# Antibody mutations against a periplasmic binding protein domain

The target is a periplasmic binding protein domain-containing protein from an Acidobacteriota bacterium.

Target sequence: MICRMKRLRVVVSLITQDNDFQVEQAAAAEDAARKLGVDVEILYADSDSIQQSQQVLSFVKAKPESRPDGIILEPVGGPALPQVARAAVAENIAWVVLNRDIGYVKELRNKFSAPFFL

Starting antibody Fv, with heavy and light chains each numbered sequentially: VH: EVQLVESGGDLVKPGGSLKLSCAASRFFFVVSDMSWVRQTPDKRLEWVATIKSFKGDTYYPDSVKGRFTISRDNAKNTLYLQMSSLRSEDTAMYYCARIQHLSFDYWGQGTSVTVSS VL: DVVMTQTPLSLPVSLGDQASISCRSSQSLLSSEGVNYFHWYLQKPGQSPKVLMYKASYRASGVSDRFSGSGSGTDFTLKISRVEAEDLGVYFCSQSLNGTFTFGAGTKLELK

The two are predicted to dock like this:
Amino acid sequence: MICRMKRLRVVVSLITQDNDFQVEQAAAAEDAARKLGVDVEILYADSDSIQQSQQVLSFVKAKPESRPDGIILEPVGGPALPQVARAAVAENIAWVVLNRDIGYVKELRNKFSAPFFL
Amino acid sequence: EVQLVESGGDLVKPGGSLKLSCAASRFFFVVSDMSWVRQTPDKRLEWVATIKSFKGDTYYPDSVKGRFTISRDNAKNTLYLQMSSLRSEDTAMYYCARIQHLSFDYWGQGTSVTVSS
Amino acid sequence: DVVMTQTPLSLPVSLGDQASISCRSSQSLLSSEGVNYFHWYLQKPGQSPKVLMYKASYRASGVSDRFSGSGSGTDFTLKISRVEAEDLGVYFCSQSLNGTFTFGAGTKLELK
Repeated sequence: MICRMKRLRVVVSLITQDNDFQVEQAAAAEDAARKLGVDVEILYADSDSIQQSQQVLSFVKAKPESRPDGIILEPVGGPALPQVARAAVAENIAWVVLNRDIGYVKELRNKFSAPFFL
Repeated sequence: EVQLVESGGDLVKPGGSLKLSCAASRFFFVVSDMSWVRQTPDKRLEWVATIKSFKGDTYYPDSVKGRFTISRDNAKNTLYLQMSSLRSEDTAMYYCARIQHLSFDYWGQGTSVTVSS
Repeated sequence: DVVMTQTPLSLPVSLGDQASISCRSSQSLLSSEGVNYFHWYLQKPGQSPKVLMYKASYRASGVSDRFSGSGSGTDFTLKISRVEAEDLGVYFCSQSLNGTFTFGAGTKLELK
């Protein structure tokens, strides 16, 4: 039986989409995903940390066939959703936090070869 | 690829009611903002309703406010539009659409609603 | 309400031509954070509309780099560098300012 190649799926959780910098981040993530043959879904939290947590948790708690292979998070406010991160790692979802304003395209490529992140 | 399938369009008399459904698949419906958009016989597009994924807030243009109700069932991955007090100007093809990047990035095939005496 | 005015309403072309479609908004669509709440859609014959460009200048997934969008505030332009048969159809501009949506009347791109 031929095994169908499953494309890796990544969720990118960003702060807002009414800011030009965040729009550029989303476009860069989509371009990188296309070049790498990775499926990406962009989420915008509307600058609300509770919304961000609930959005991301919905993916972590999805049925195994629907879960992403990785989550890239730019956290709203301070903490990077530590309880959600622990839940994601427990389900073998790669977890990347962006705390800087550069290199996330390079980080996406590099971090995808490492199944567990800080 | 995102898939949206509308149903429930029909011929209805003025003043009548109708409920449209949209079955969503191949994306995470529960985190997606969703809309209904209609195309009138003259081919113009008109936004009809939006429901947010977070908290479920709803928004309508004045032309349908108070007559139409958008709702969602996240367990069934289904979007609804309850229409009442239908008028002849509500005659249109009704599309289910996903909002991404402040735009309607995927649309269904549409379901036809005709309001005529 | 934000009114969107497209010109021309019909644009006959030959394959390989450049094409340009304009859209004007009755009020500025540019946010204080630099985002234009303006989008382009293409409806091919017999099909539903599909997003072509979002936030004025970003191409949707799978859209050829023959398409480019420009403009800001109230005046926006869509350009096609070399028209192909698959580009024929009706182009709609749209705004999404303040959680509302309105559309232009459409521009039909058709063969001469």

All structures and binding changes here come from computation, and none has been observed experimentally.

## Light E33→D

Light E33, in CDR-L1, lies against target D18 and N19, hydrogen-bonds to N19 and pairs its backbone with that of D20. Shortening it to aspartate brings a large predicted loss. The design has no reliable modelled pose, but the shorter side chain may hold its negative charge awkwardly beside this acidic loop.

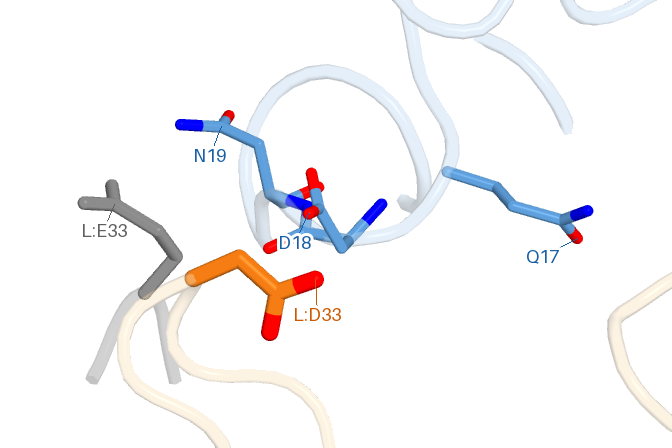
Light E33→D, overlaid on the parent pose near target Q17, D18 and N19, with the old side chain gray, the new one orange and the target blue. These views use one predicted model apiece and draw its polar contacts as dashes; the text follows the consensus of the predictions, so the two can differ.

## Heavy S32→P

Heavy S32, in CDR-H1, only grazes target E41. With proline here, the design ranks far lower and cannot be placed with confidence. Proline restricts the backbone and removes an amide hydrogen, which may distort the loop.

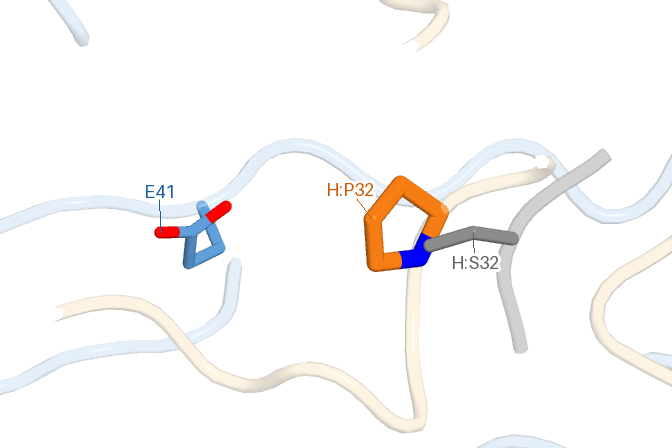
Heavy S32→P beside target E41.

## Heavy F28→W

Heavy F28, also in CDR-H1, rests on target R9, F59 and S66. Tryptophan is predicted to be helpful, and this design becomes the parent sequence. The indole packs against target V11, E41 and F59, and W28 hydrogen-bonds to the backbone of S66. A broader ring with a hydrogen-bond donor probably suits this partly hydrophobic patch.

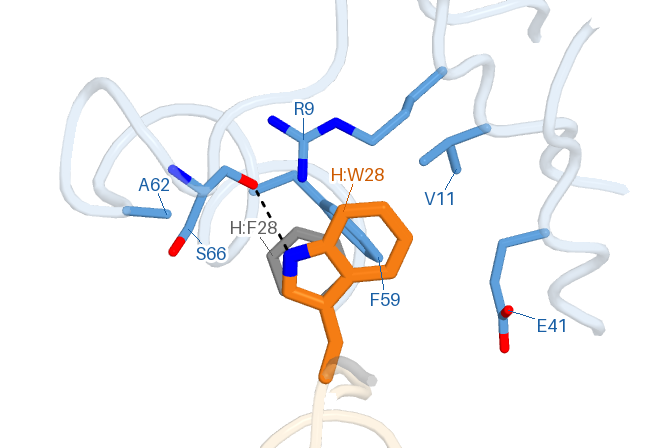
Heavy F28→W among target R9, V11, E41, F59, A62 and S66.

## Light S31→N + light G99→N

Light S31 hydrogen-bonds to the backbone of target D18, while light G99, in CDR-L3, makes no lasting contact. The double mutant is a poorer predicted binder. N31 keeps the bond and N99 stays off the target, but the salt bridge from heavy K52 to target D46 disappears. That loss may matter, though it cannot be traced to either mutation.

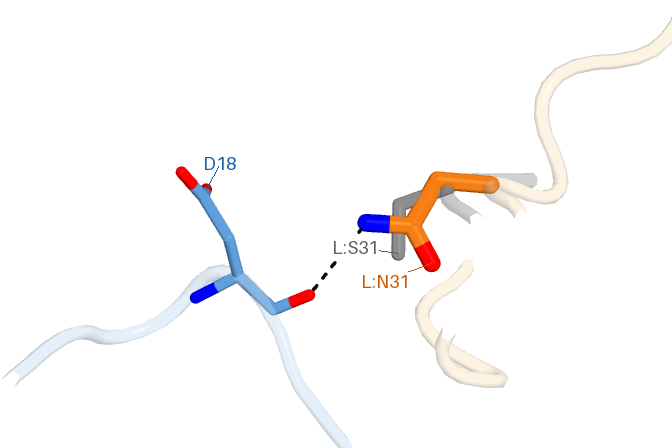
Light S31→N beside target D18.

## Heavy Q100→Y

Heavy Q100, in CDR-H3, hydrogen-bonds to the backbone of target I42. Tyrosine gives a large predicted gain and joins the parent sequence. It keeps that bond, adds one to target E30 and packs against E41 and I42, while heavy W28 gains contact with target P68. The likely advantage is a ring that covers the strand, tipped by a hydroxyl able to reach the helix.

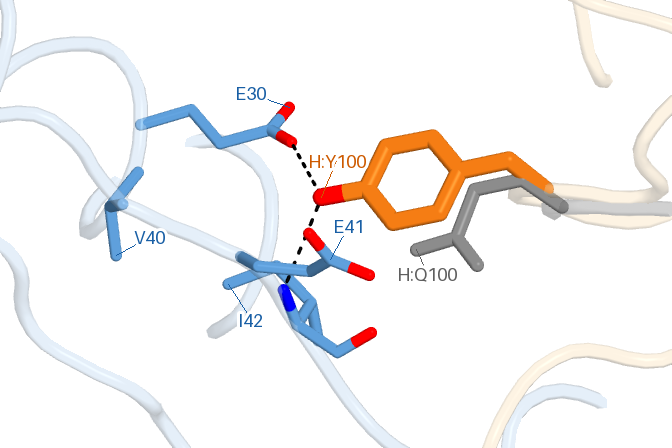
Heavy Q100→Y with target E30, V40, E41 and I42.

## Heavy V30→T + heavy K52→G

Heavy V30 brushes target S58, and heavy K52, in CDR-H2, forms the salt bridge with target D46. Together the mutations are predicted to be very harmful, leaving no dependable pose. Removing the charge pair is a plausible cause, although this design does not separate the two changes.

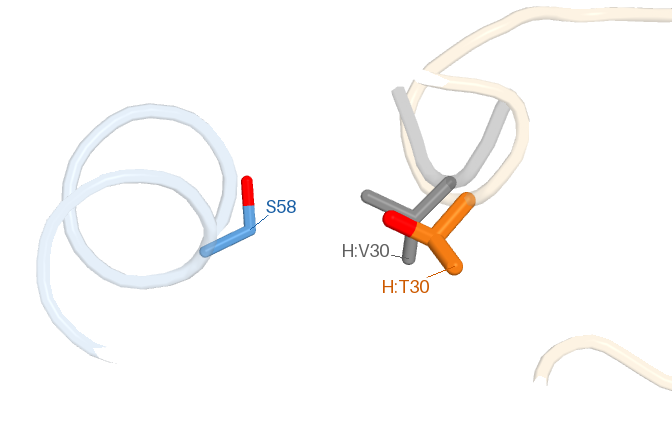
Heavy V30→T, overlaid on the parent pose near target S58.

## Light Y58→N

Light Y58, in CDR-L2, lies across target V23, E24 and A27 and hydrogen-bonds to E24. The asparagine design ranks much lower. N58 has no steady hold on the target, and new CDR-L1 contacts with target D18 do not compensate. Asparagine seems too small to cover this helix face.

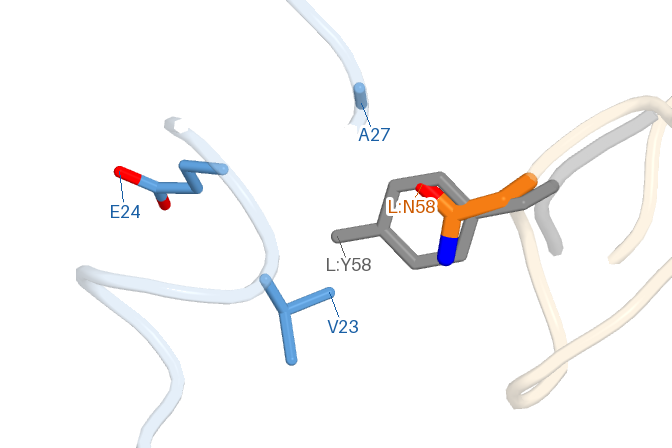
Light Y58→N facing target V23, E24 and A27.

## Heavy S32→R

Arginine replaces the serine that skims target E41. The mutation is predicted to be harmless but brings no gain, so the parent sequence stands. R32 forms a salt bridge with target E41 and a hydrogen bond to the I42 backbone, while heavy W28 loses its packing on target R9, V11 and P68. The two effects may cancel.

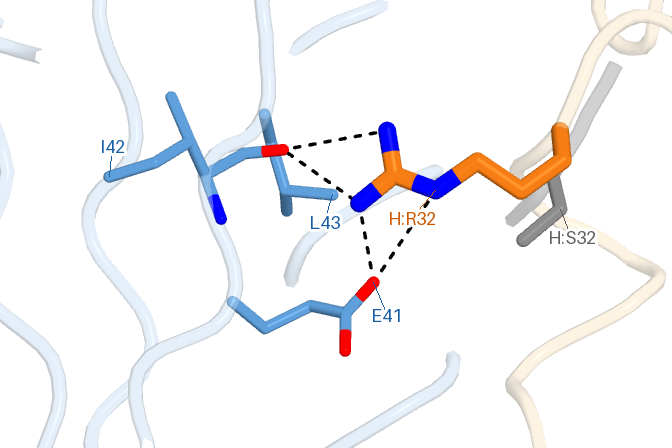
Heavy S32→R near target E41, I42 and L43.

## Light V35→Q

Light V35, in CDR-L1, nestles against target D18, N19, D20 and V23. Glutamine makes a far poorer predicted binder. It hydrogen-bonds to target D20, but light E33 loses its bonds to target N19 and the D20 backbone, and light Y58 no longer packs on target E24. The longer, polar side chain probably disturbs a close fit.

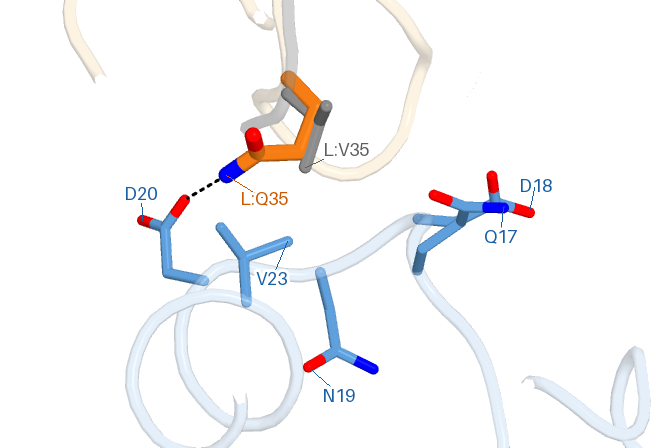
Light V35→Q with target Q17, D18, N19, D20 and V23.

## Heavy Y100→I

Heavy Y100 bonds to target E30 and the I42 backbone and packs along E41 and I42. Changing it to isoleucine causes a large predicted loss. I100 retains only a glancing contact with target E41. Since glutamine and tyrosine both hydrogen-bond here, the position appears to need reach and a polar tip.

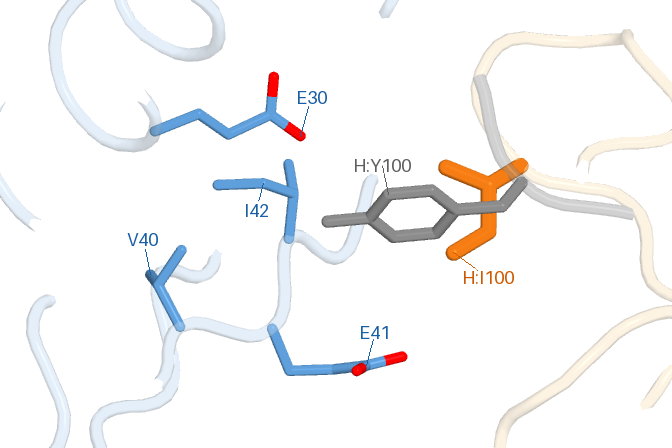
Heavy Y100→I with target E30, V40, E41 and I42.

## Heavy V30→L + heavy S32→L

Heavy V30 and S32 make only marginal contact with target S58 and E41, respectively. With leucine at both positions, the design ranks far below the parent sequence. The leucines touch the same residues just as lightly, so the contacts do not explain the result.

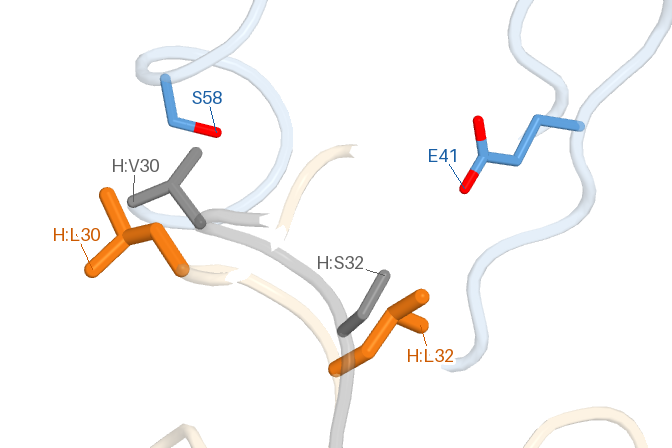
Heavy V30→L and S32→L near target S58 and E41.

## Light E33→V

In the parent sequence, light E33 packs on and hydrogen-bonds to target N19 and pairs with the D20 backbone. Valine is predicted to be harmful. It lies against target D18 and N19 but makes neither bond. Light S31 also loses its bond to the target D18 backbone, and light V35 its contact with D20. Both valine and aspartate are shorter than glutamate, whose reach may help seat the loop.

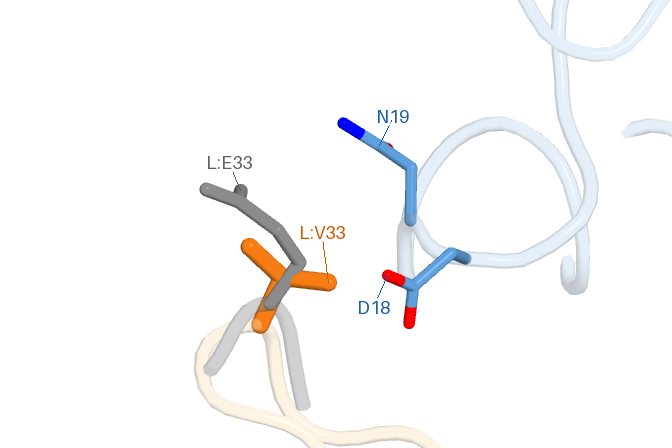
Light E33→V beside target D18 and N19.

## Heavy F54→I + light Y37→K

Heavy F54, in CDR-H2, packs on target D48, I50, Q51 and Q54, while light Y37, in CDR-L1, leans on target D18. The pair ranks higher, and both mutations enter the parent sequence.

I54 settles against target Q54 and Q55, light K37 forms a salt bridge with target D18, and heavy K55 gains another with target D48. Meanwhile, heavy H101 loses contact with target Y44, and light E33 loses its hydrogen bond to target N19. Better charge pairing may outweigh these losses, but neither mutation can be credited alone.

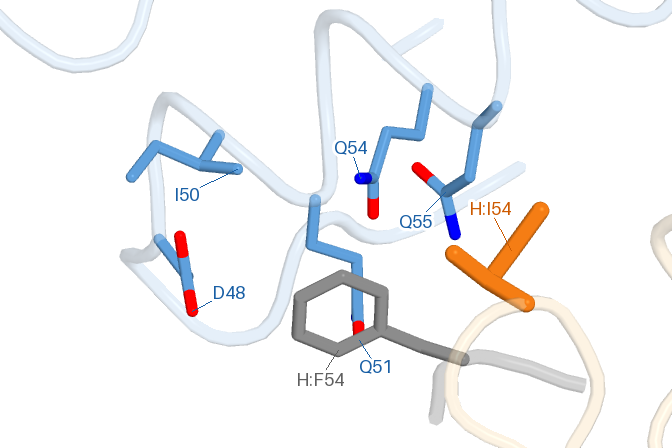
Heavy F54→I near target D48, I50, Q51, Q54 and Q55.

## Heavy V30→T + heavy I99→V

Heavy V30 sits at the fringe of target S58, and heavy I99, in CDR-H3, has no stable target contact. The combination is predicted to be neutral and is not kept. The contacts at both positions are unchanged. Tolerance of threonine here suggests that K52→G drove the earlier loss with V30→T.

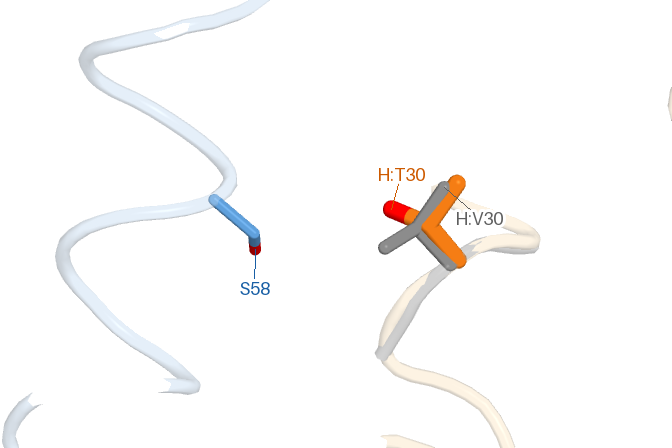
Heavy V30→T beside target S58.

## Heavy G56→L

Heavy G56, in CDR-H2, does not engage the target. Leucine leaves the ranking essentially unchanged, and the parent sequence is retained. L56 also makes no lasting contact, so its added bulk presumably goes unused.

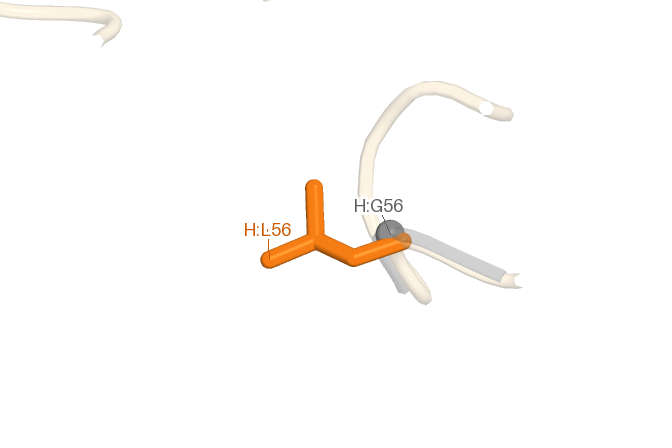
Heavy G56→L, with no target residue close enough to draw.

## Heavy I99→V

Heavy I99, which makes no persistent target contact, now changes to valine on its own. The design ranks level with the parent sequence and is set aside. V99 also stays clear of the target, and the missing carbon seems to matter little.

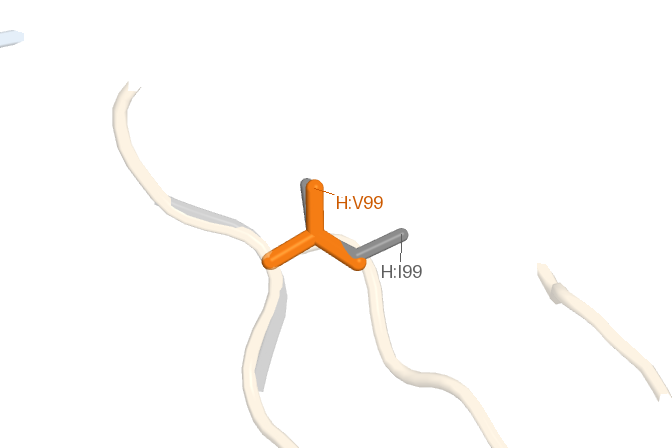
Heavy I99→V, with no target residue within drawing range.

## Light T100→R

Light T100, in CDR-L3, has no steady partner on the target. Arginine brings neither a predicted gain nor a loss and is not adopted. R100 finds no partner either, which suggests that a positive charge does little without an acid in reach.

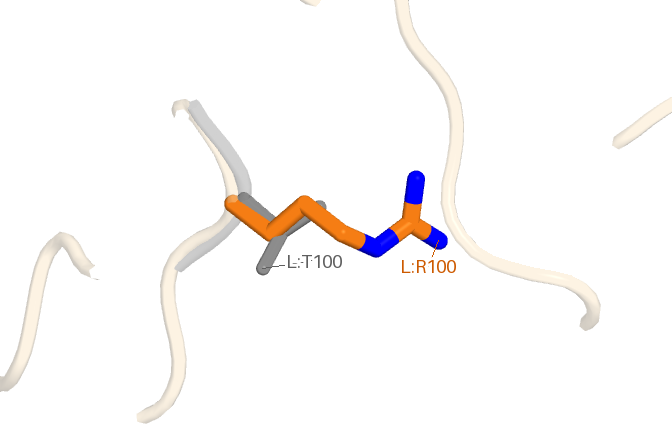
Light T100→R, with no target residue near enough to show.

## What the target wants from a binder

The best design carries heavy F28→W + heavy F54→I + heavy Q100→Y + light Y37→K. It is a far better predicted binder than the starting antibody, with a confidently modelled interface.

Final sequence: VH: EVQLVESGGDLVKPGGSLKLSCAASRFWFVVSDMSWVRQTPDKRLEWVATIKSIKGDTYYPDSVKGRFTISRDNAKNTLYLQMSSLRSEDTAMYYCARIYHLSFDYWGQGTSVTVSS VL: DVVMTQTPLSLPVSLGDQASISCRSSQSLLSSEGVNKFHWYLQKPGQSPKVLMYKASYRASGVSDRFSGSGSGTDFTLKISRVEAEDLGVYFCSQSLNGTFTFGAGTKLELK

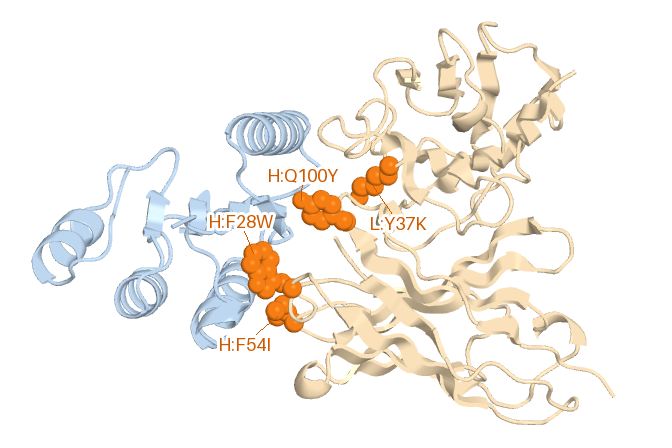
The final complex, with the target pale blue, the binder pale orange and the side chains that differ from the start as orange spheres.

The predictions favor large aromatic residues that both pack and hydrogen-bond at three sites. Heavy W28 covers the patch around target V11, F59 and P68, heavy Y100 links target E30 to I42, and light Y58 spans the helix at target V23, E24 and A27. Heavy H101 and light Y54 also bond to target E30, though neither is varied here.

The target's acids are met by positive side chains: heavy K52 at D46, heavy K55 at D48, heavy R98 at E41 and light K37 at D18. The support for light K37 is shared with heavy I54. Along the target's Q17–D20 loop, the predictions favor full-length glutamate at light 33 and compact valine at light 35.

The changes to avoid are shorter side chains at light 33, light 58 and heavy 100, glutamine at light 35, proline at heavy 32 and probably the removal of heavy K52. The leucine pair at heavy 30 and 32 and the asparagine pair at light 31 and 99 are also disfavored. Single mutations away from the target offer no predicted gain, and a new polar bond appears to be worth little when it displaces neighboring contacts.